The target was a methyltransferase family protein from Tolypothrix bouteillei.

Target sequence: MENQSRTPSPALFLSTVNAYQRTAAIKAAIELDVFTAIGSGVEEATSLAQKCQTSERGMRILCDYLAIAGFLIKEAGGYKLTPDSAMFLVPSSKAYVGSTIEFILSPSITNAFDNLSTAVRQGNCNVSYRNPGARASSVGQVC

Starting nanobody, numbered sequentially along the chain: DVQLQASGGGSVQAGGSLRLSCVASQNISDMFFVGWYRQVPGSQRERVALIVEENAYYAGSVEGRFTISRDNAKNSIYLQMNNLKPEDSAVYYCRAQDYGGYWGQGTQVTVSS

A model of the two together, with the target as the first chain:
Amino acid sequence: MENQSRTPSPALFLSTVNAYQRTAAIKAAIELDVFTAIGSGVEEATSLAQKCQTSERGMRILCDYLAIAGFLIKEAGGYKLTPDSAMFLVPSSKAYVGSTIEFILSPSITNAFDNLSTAVRQGNCNVSYRNPGARASSVGQVC
Amino acid sequence: DVQLQASGGGSVQAGGSLRLSCVASQNISDMFFVGWYRQVPGSQRERVALIVEENAYYAGSVEGRFTISRDNAKNSIYLQMNNLKPEDSAVYYCRAQDYGGYWGQGTQVTVSS
Repeated sequence: MENQSRTPSPALFLSTVNAYQRTAAIKAAIELDVFTAIGSGVEEATSLAQKCQTSERGMRILCDYLAIAGFLIKEAGGYKLTPDSAMFLVPSSKAYVGSTIEFILSPSITNAFDNLSTAVRQGNCNVSYRNPGARASSVGQVC
Repeated sequence: DVQLQASGGGSVQAGGSLRLSCVASQNISDMFFVGWYRQVPGSQRERVALIVEENAYYAGSVEGRFTISRDNAKNSIYLQMNNLKPEDSAVYYCRAQDYGGYWGQGTQVTVSS
């Protein structure tokens, strides 16, 4: 593929450092059963807040963010699931994967990454996760 | 559709080791995740270890003692369990997940003091 000269952009940097917000939002939505509620036909922020036992303002902010992030579709009258969210993030789906966040986003994993710069300085690669069948791509295994 | 056959359970004394195996009837390289769960009678099935996109994750109670691995050429998932404790006694189930969720039939692990 030909690489053209192009104007440098901070987009990769900004999307990367803001990714934790998207992670927090998806974790909250799964913990609050938001995808389940929308999948059952509860589509407006007020009704979702009642169903999921949250504040209305908090639910509206969360769902608006999930729509911007691409997990929901915002329409007049409320929110709908994308095809991907309906298939993978509603617990009744045979293809549900949302439960993996209990492991991927566990405090032991997230706390280890908070100390990554120290691990790199020391040559210590004791990041909290392991990839026993894989080699070179794991941060915890590279050193 | 995908059938999983678990084996390798048994009785051991505390401090002992066991290696569980799970053979799939089809290729598991494209699964979204694979793993091991366990269940004590009267309790819900709990997650023990998962492989998600080549990274292994563990329940805190088994971290450092258990190692999950897979061999895609053999369509197999393994759980090496070291330094076993009586509270590790359970029926262990392997799982593989793509657009459907598939479970092994379970293999009993009993750890005596």

Nothing was measured at the bench; every structure and outcome here is a computed prediction.

Round 1 made L50K/D98E. The binder's Leu50, in CDR2, rested against the target's Phe103, while Asp98 in CDR3 only grazed target Lys94 and Ala95. The pair probably left the binder holding the target far less tightly. No reliable pose emerged. Putting a charge against an aromatic ring seemed the likelier problem, though the edits were not separated. The starting design remained the parent, the best design so far and the base for the next edit.

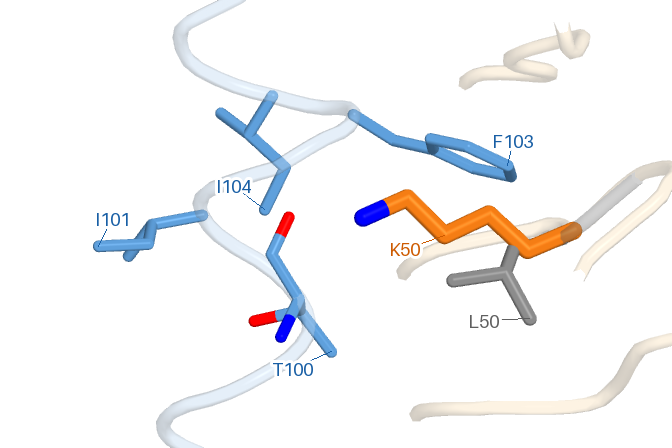
L50K laid onto the parent's pose, with the old side chain gray, the new one orange, and target Thr100, Ile101, Phe103 and Ile104 blue. The close-ups each come from a single predicted structure, whose polar contacts are dashed; the text goes by what most predictions agree on, which may be fewer bonds.

Round 2 made Y99H in CDR3. Tyr99 lay against target Met87, Phe88 and Ala95, and shared a main-chain hydrogen bond with Ala95. With histidine swapped in, the design ended up a weaker binder in the prediction. It could not be placed with confidence; presumably the smaller, more polar ring was a poorer match for methionine and phenylalanine.

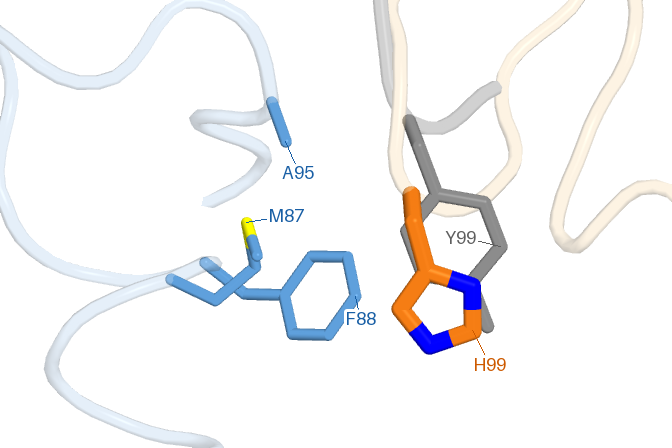
Y99H beside target Met87, Phe88 and Ala95.

Round 3 made Y57S in CDR2, where the tyrosine spanned target Phe103, Ile104, Ile109 and Tyr129. Placed in the parent, the edit shifted predicted binding very unfavorably. The complex had no dependable pose, and I inferred that serine, which keeps a hydroxyl but no ring, was too small to cover this hydrophobic patch.

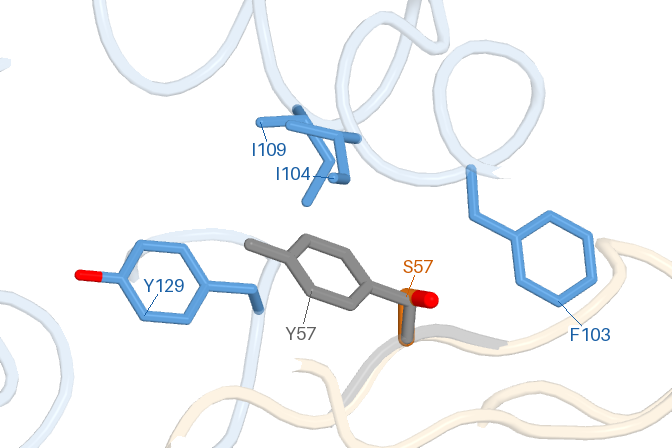
Y57S laid onto the parent's pose, with target Phe103, Ile104, Ile109 and Tyr129.

Round 4 tried Y99G, at the tyrosine touching target Met87, Phe88 and Ala95. Binding dropped steeply, per the model, and the binder's placement became uncertain. Glycine can still make a main-chain hydrogen bond, so the loss probably reflected missing side-chain packing, a floppier CDR3, or both.

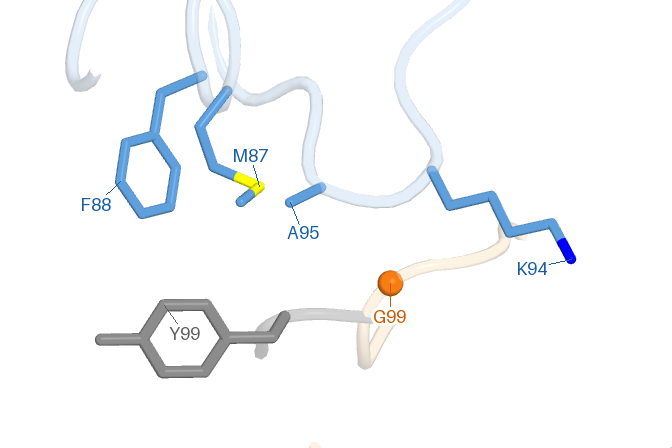
Y99G with target Met87, Phe88, Lys94 and Ala95.

Round 5 made F32L in CDR1, where Phe32 leaned on target Phe88 and Val97. The edit was predicted to leave the binder much more loosely bound. No convincing pose was found. Since leucine is also hydrophobic, the flat shape or reach of the phenyl ring apparently mattered.

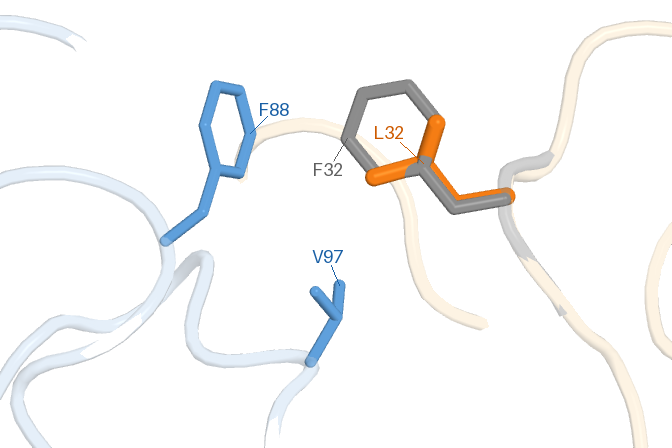
F32L laid onto the parent's pose, next to target Phe88 and Val97.

Round 6 combined F33N/Y57F. Phe33 in CDR1 covered target Val97 and Thr100, and Tyr57 sat on the patch around target Phe103 and Ile104. With both swapped in, the design came out a far weaker predicted binder. Without a trustworthy pose, I could not tell whether losing the ring at 33 or the hydroxyl at 57 was to blame.

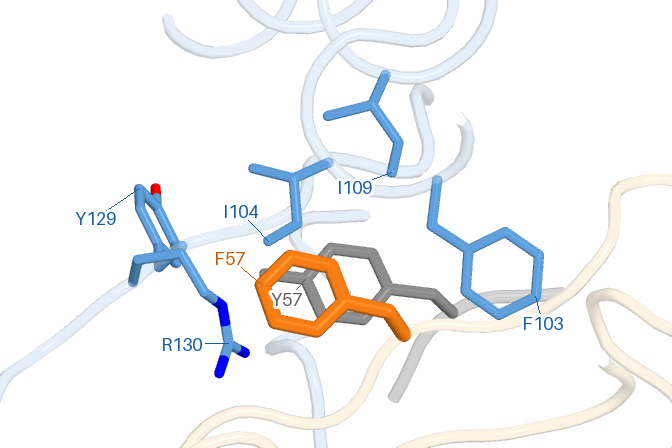
Y57F among target Phe103, Ile104, Ile109, Tyr129 and Arg130.

Round 7 made E54S in CDR2, where Glu54 was linked to target Asn131 by a backbone hydrogen bond. In the parent, this edit left computed binding about where it was. Ser54 kept no consistent contact with the target, which suggested that the original link contributed little. The starting design was still the parent.

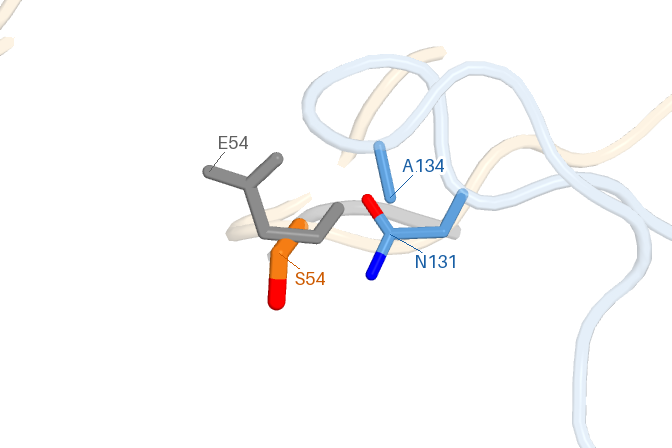
E54S near target Asn131 and Ala134.

Round 8 tried F33E/G101D. Phe33 lay over target Val97 and Thr100, while Gly101 in CDR3 just brushed target Lys94. Binding rose, according to the model, and this design became the parent. In a shifted pose, Glu33 hydrogen-bonded to target Thr100, while Asp101 still hardly reached Lys94. The binder's Gln97 gained a hydrogen bond to the backbone of target Tyr96. Meanwhile framework Arg47 lost its salt bridge to target Glu102, and binder Ala56 came away from target Arg130. A carboxylate is a good acceptor for a threonine hydroxyl, which made Glu33 a plausible source of the gain, but the two edits arrived together.

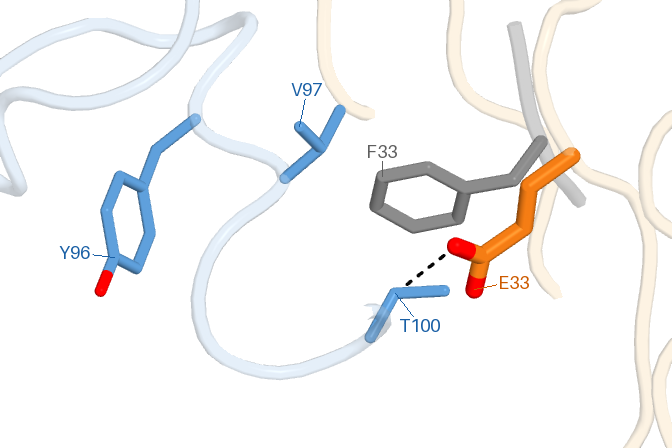
F33E with target Tyr96, Val97 and Thr100.

Round 9 made E33Y, replacing the glutamate bonded to target Thr100. This probably left the binder gripping far less tightly than its new parent. The pose moved, Tyr33 settled on target Val97 and Thr100, and binder Arg47 regained its salt bridge to target Glu102, much as at the start. Because Asp101 was still present, this pointed to Glu33 mattering in its own right, its hydrogen bond apparently worth more than a ring's packing.

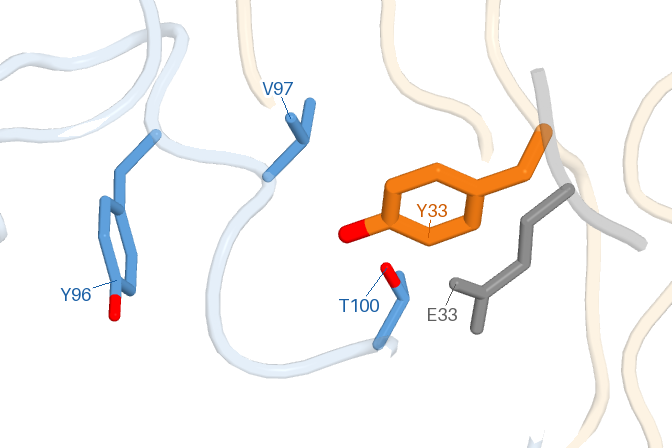
E33Y with target Tyr96, Val97 and Thr100.

Round 10 made F32R, at the ring that in this parent contacted target Phe88. Swapping in arginine gave a much weaker binder in the model. It adopted no clear pose. A flexible, charged side chain seemed no better than leucine at replacing the contact between two phenyl rings.

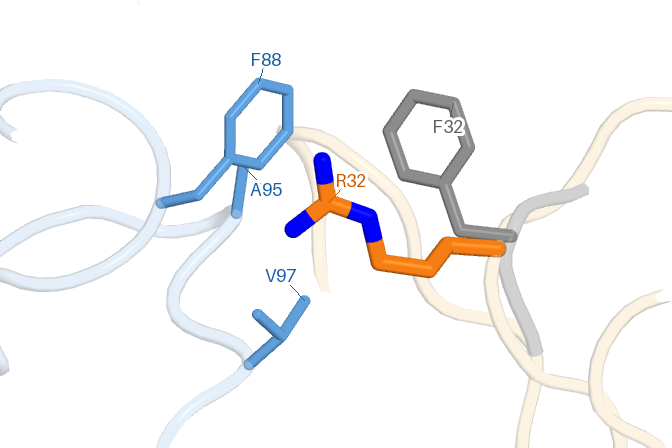
F32R laid onto the parent's pose, with target Phe88, Ala95 and Val97.

Round 11 paired Q97L/D101E in CDR3. Gln97 hydrogen-bonded to the backbone of target Lys94 and Tyr96 and touched Ala95, while Asp101 sat at the fringe by Lys94. Together, the edits shifted modelled binding unfavorably. The pose changed, with Leu97 against target Ala95 and Val97, binder Ala59 against target Phe103, and Glu101 still peripheral. The likely cost was the glutamine amide, since leucine's side chain cannot hydrogen-bond to an exposed loop backbone, although D101E may have contributed.

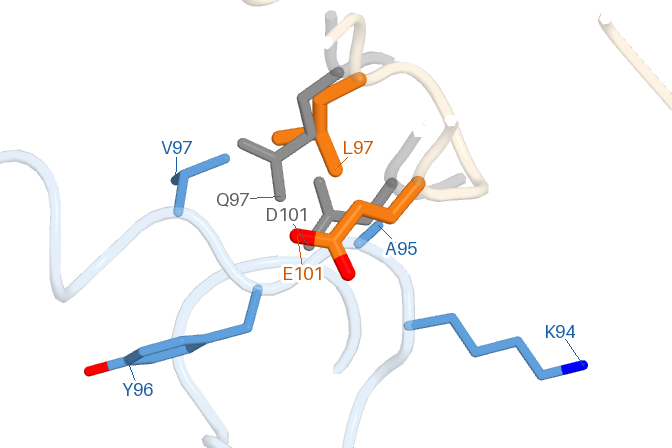
Q97L/D101E alongside target Lys94, Ala95, Tyr96 and Val97.

Round 12 tried Y99L, where the tyrosine now rested on target Met87 and Phe88. Predicted binding held about steady. Leu99 kept both contacts, and binder Asn55 picked up target Tyr129. Set beside histidine and glycine in the earlier parent, this suggested that position 99 needed hydrophobic bulk more than aromaticity. The parent kept its tyrosine.

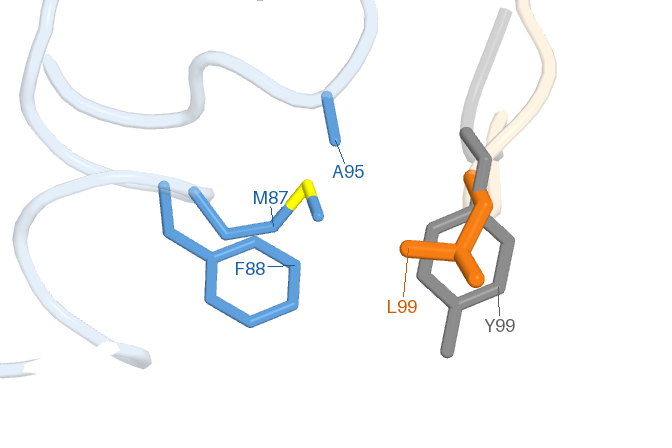
Y99L beside target Met87, Phe88 and Ala95.

Round 13 made E33Y/A59S. Glu33 held its hydrogen bond to target Thr100, and Ala59 in CDR2 scarcely met target Phe103. The pair was expected to leave the binder far less tightly bound. In an altered pose, Tyr33 pressed on Thr100 and Ser59 on Phe103. Binder Arg47 recovered the salt bridge to target Glu102 but stopped packing against Ser99; binder Asn55 gained target Tyr129, and Tyr57 lost target Ile109. E33Y alone had caused a large drop, so it could account for this one without any harm from the serine.

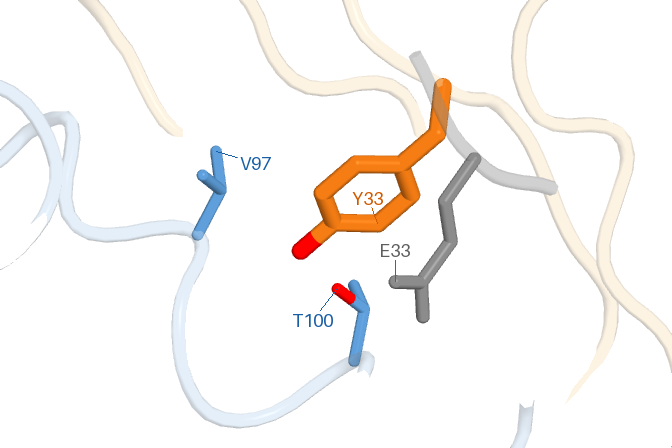
E33Y next to target Val97 and Thr100.

Round 14 made L50I, at the leucine lying on target Phe103. With isoleucine in place, the design ended up a stronger predicted binder and became the parent. Ile50 reached target Ile104 as well as Phe103, and binder Arg47 added both a hydrogen bond and packing with target Thr100. Moving the branch closer to the backbone probably fitted the face of this helix better while keeping the contact nonpolar.

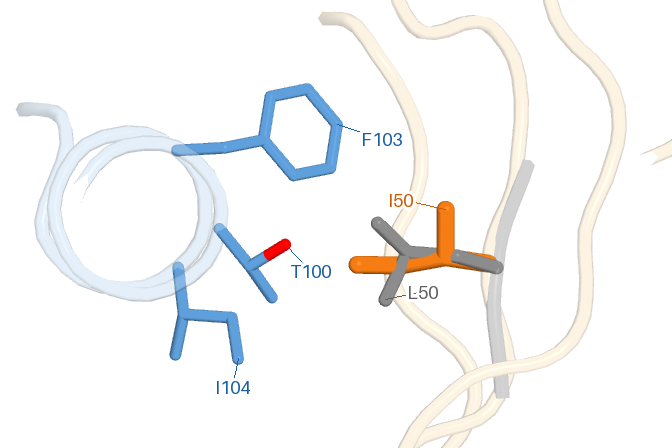
L50I with target Thr100, Phe103 and Ile104.

Round 15 made Y99K, where the tyrosine's partner in this parent was target Phe88. Introducing lysine moved computed binding in an unfavorable direction. Lys99 left Phe88 and only skimmed target Lys94 and Ala95. That fitted a need for hydrophobic bulk here, and a positive charge near the target's lysine may have added to the cost.

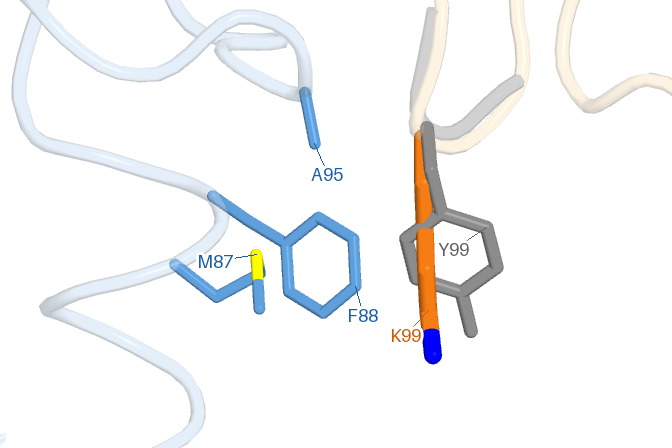
Y99K beside target Met87, Phe88 and Ala95.

Round 16 tried F32W/E33S, changing both the ring on target Phe88 and the glutamate bonded to target Thr100. Binding fell sharply in the prediction, with no reliable pose to inspect. Tryptophan may have been too bulky, or serine too short to reach the threonine; either edit could have been responsible.

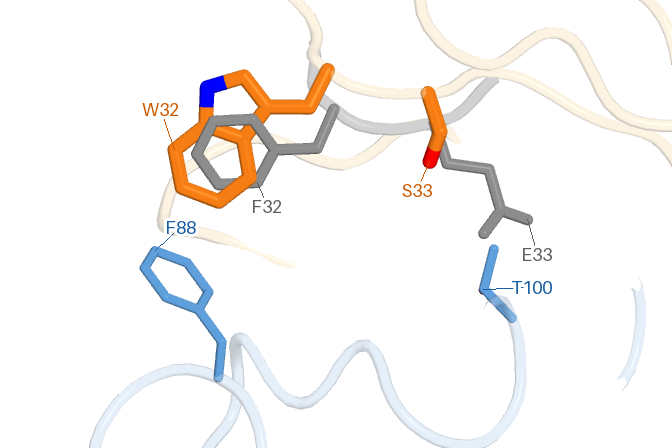
F32W/E33S laid onto the parent's pose, with target Phe88 and Thr100.

Round 17 combined A59S/Y99K. Ala59 by now sat against target Phe103, and Tyr99 against target Phe88. These edits probably left the binder attached less tightly. Ser59 made only glancing contact with Phe103, as did Lys99 with target Lys94 and Ala95, and binder Phe32 traded Phe88 for target Val97. Phe88 thus lost both aromatic partners. Y99K had been unfavorable alone, so the serine's share remained unclear.

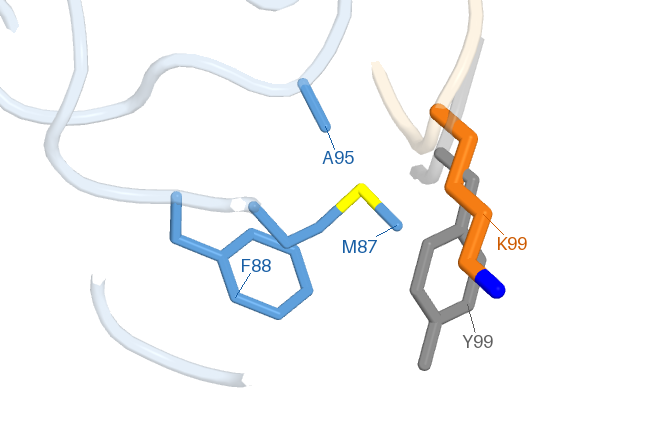
Y99K with target Met87, Phe88 and Ala95.

Round 18 made E54T. In this parent, Glu54 lay along target Arg130 and formed a salt bridge with it. With threonine swapped in, the design was predicted to bind much like the parent, and the edit was not kept. The pose shifted and Thr54 made a main-chain hydrogen bond with Arg130. That may have offset the lost salt bridge, though the earlier serine result suggested that this side chain simply mattered little.

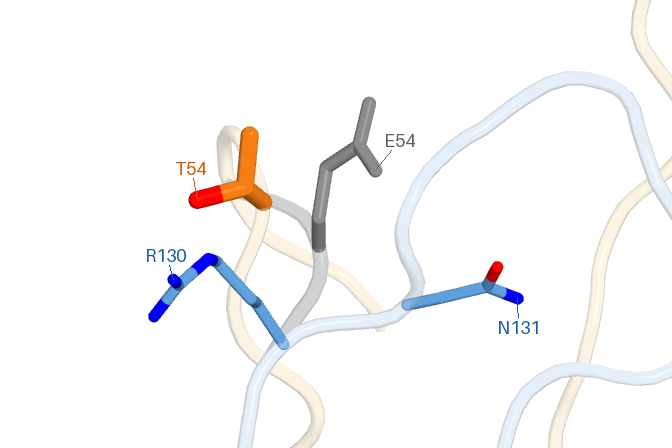
E54T near target Arg130 and Asn131.

The best design overall came from round 14 and carried F33E/L50I/G101D. It was predicted to bind far better than the starting nanobody, with moderate confidence in the modelled interface.

Final sequence: DVQLQASGGGSVQAGGSLRLSCVASQNISDMFEVGWYRQVPGSQRERVAIIVEENAYYAGSVEGRFTISRDNAKNSIYLQMNNLKPEDSAVYYCRAQDYGDYWGQGTQVTVSS

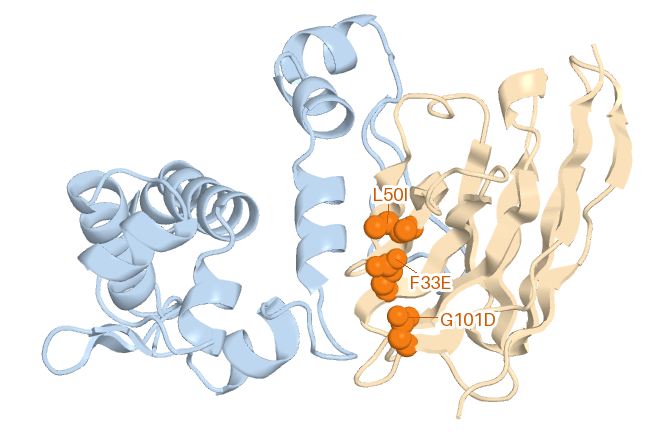
The whole final complex, with the target pale blue, the binder pale orange, and the side chains changed by F33E/L50I/G101D as orange spheres.

For this target, the predictions favored a binder that covered two hydrophobic patches and hydrogen-bonded to the stretch of chain between them. The helical patch of target Phe103, Ile104 and Ile109 took a large ring at binder position 57 and isoleucine in preference to leucine at 50, supported by Val52 and Ala59. Target Phe88 was best served by phenylalanine at binder position 32 and a sizeable hydrophobic residue, tyrosine or leucine, at 99. The binder's polar anchors were Glu33 to target Thr100, Gln97 to the backbone of target Lys94 and Tyr96, and the unedited Arg47 to target Ser99 and Thr100. Binder position 54 tolerated small polar residues, and Asp101 was carried along without proof of its own value.

The predictions argued against leucine or arginine at binder position 32, tyrosine at 33, serine at 57, and glycine, histidine or lysine at 99. Lysine at 50 and leucine at 97 also looked unfavorable, though each was seen only in a pair. Salt bridges to target Glu102 and Arg130 appeared dispensable, so the modelling favored protecting the hydrophobic contacts and central hydrogen bonds first.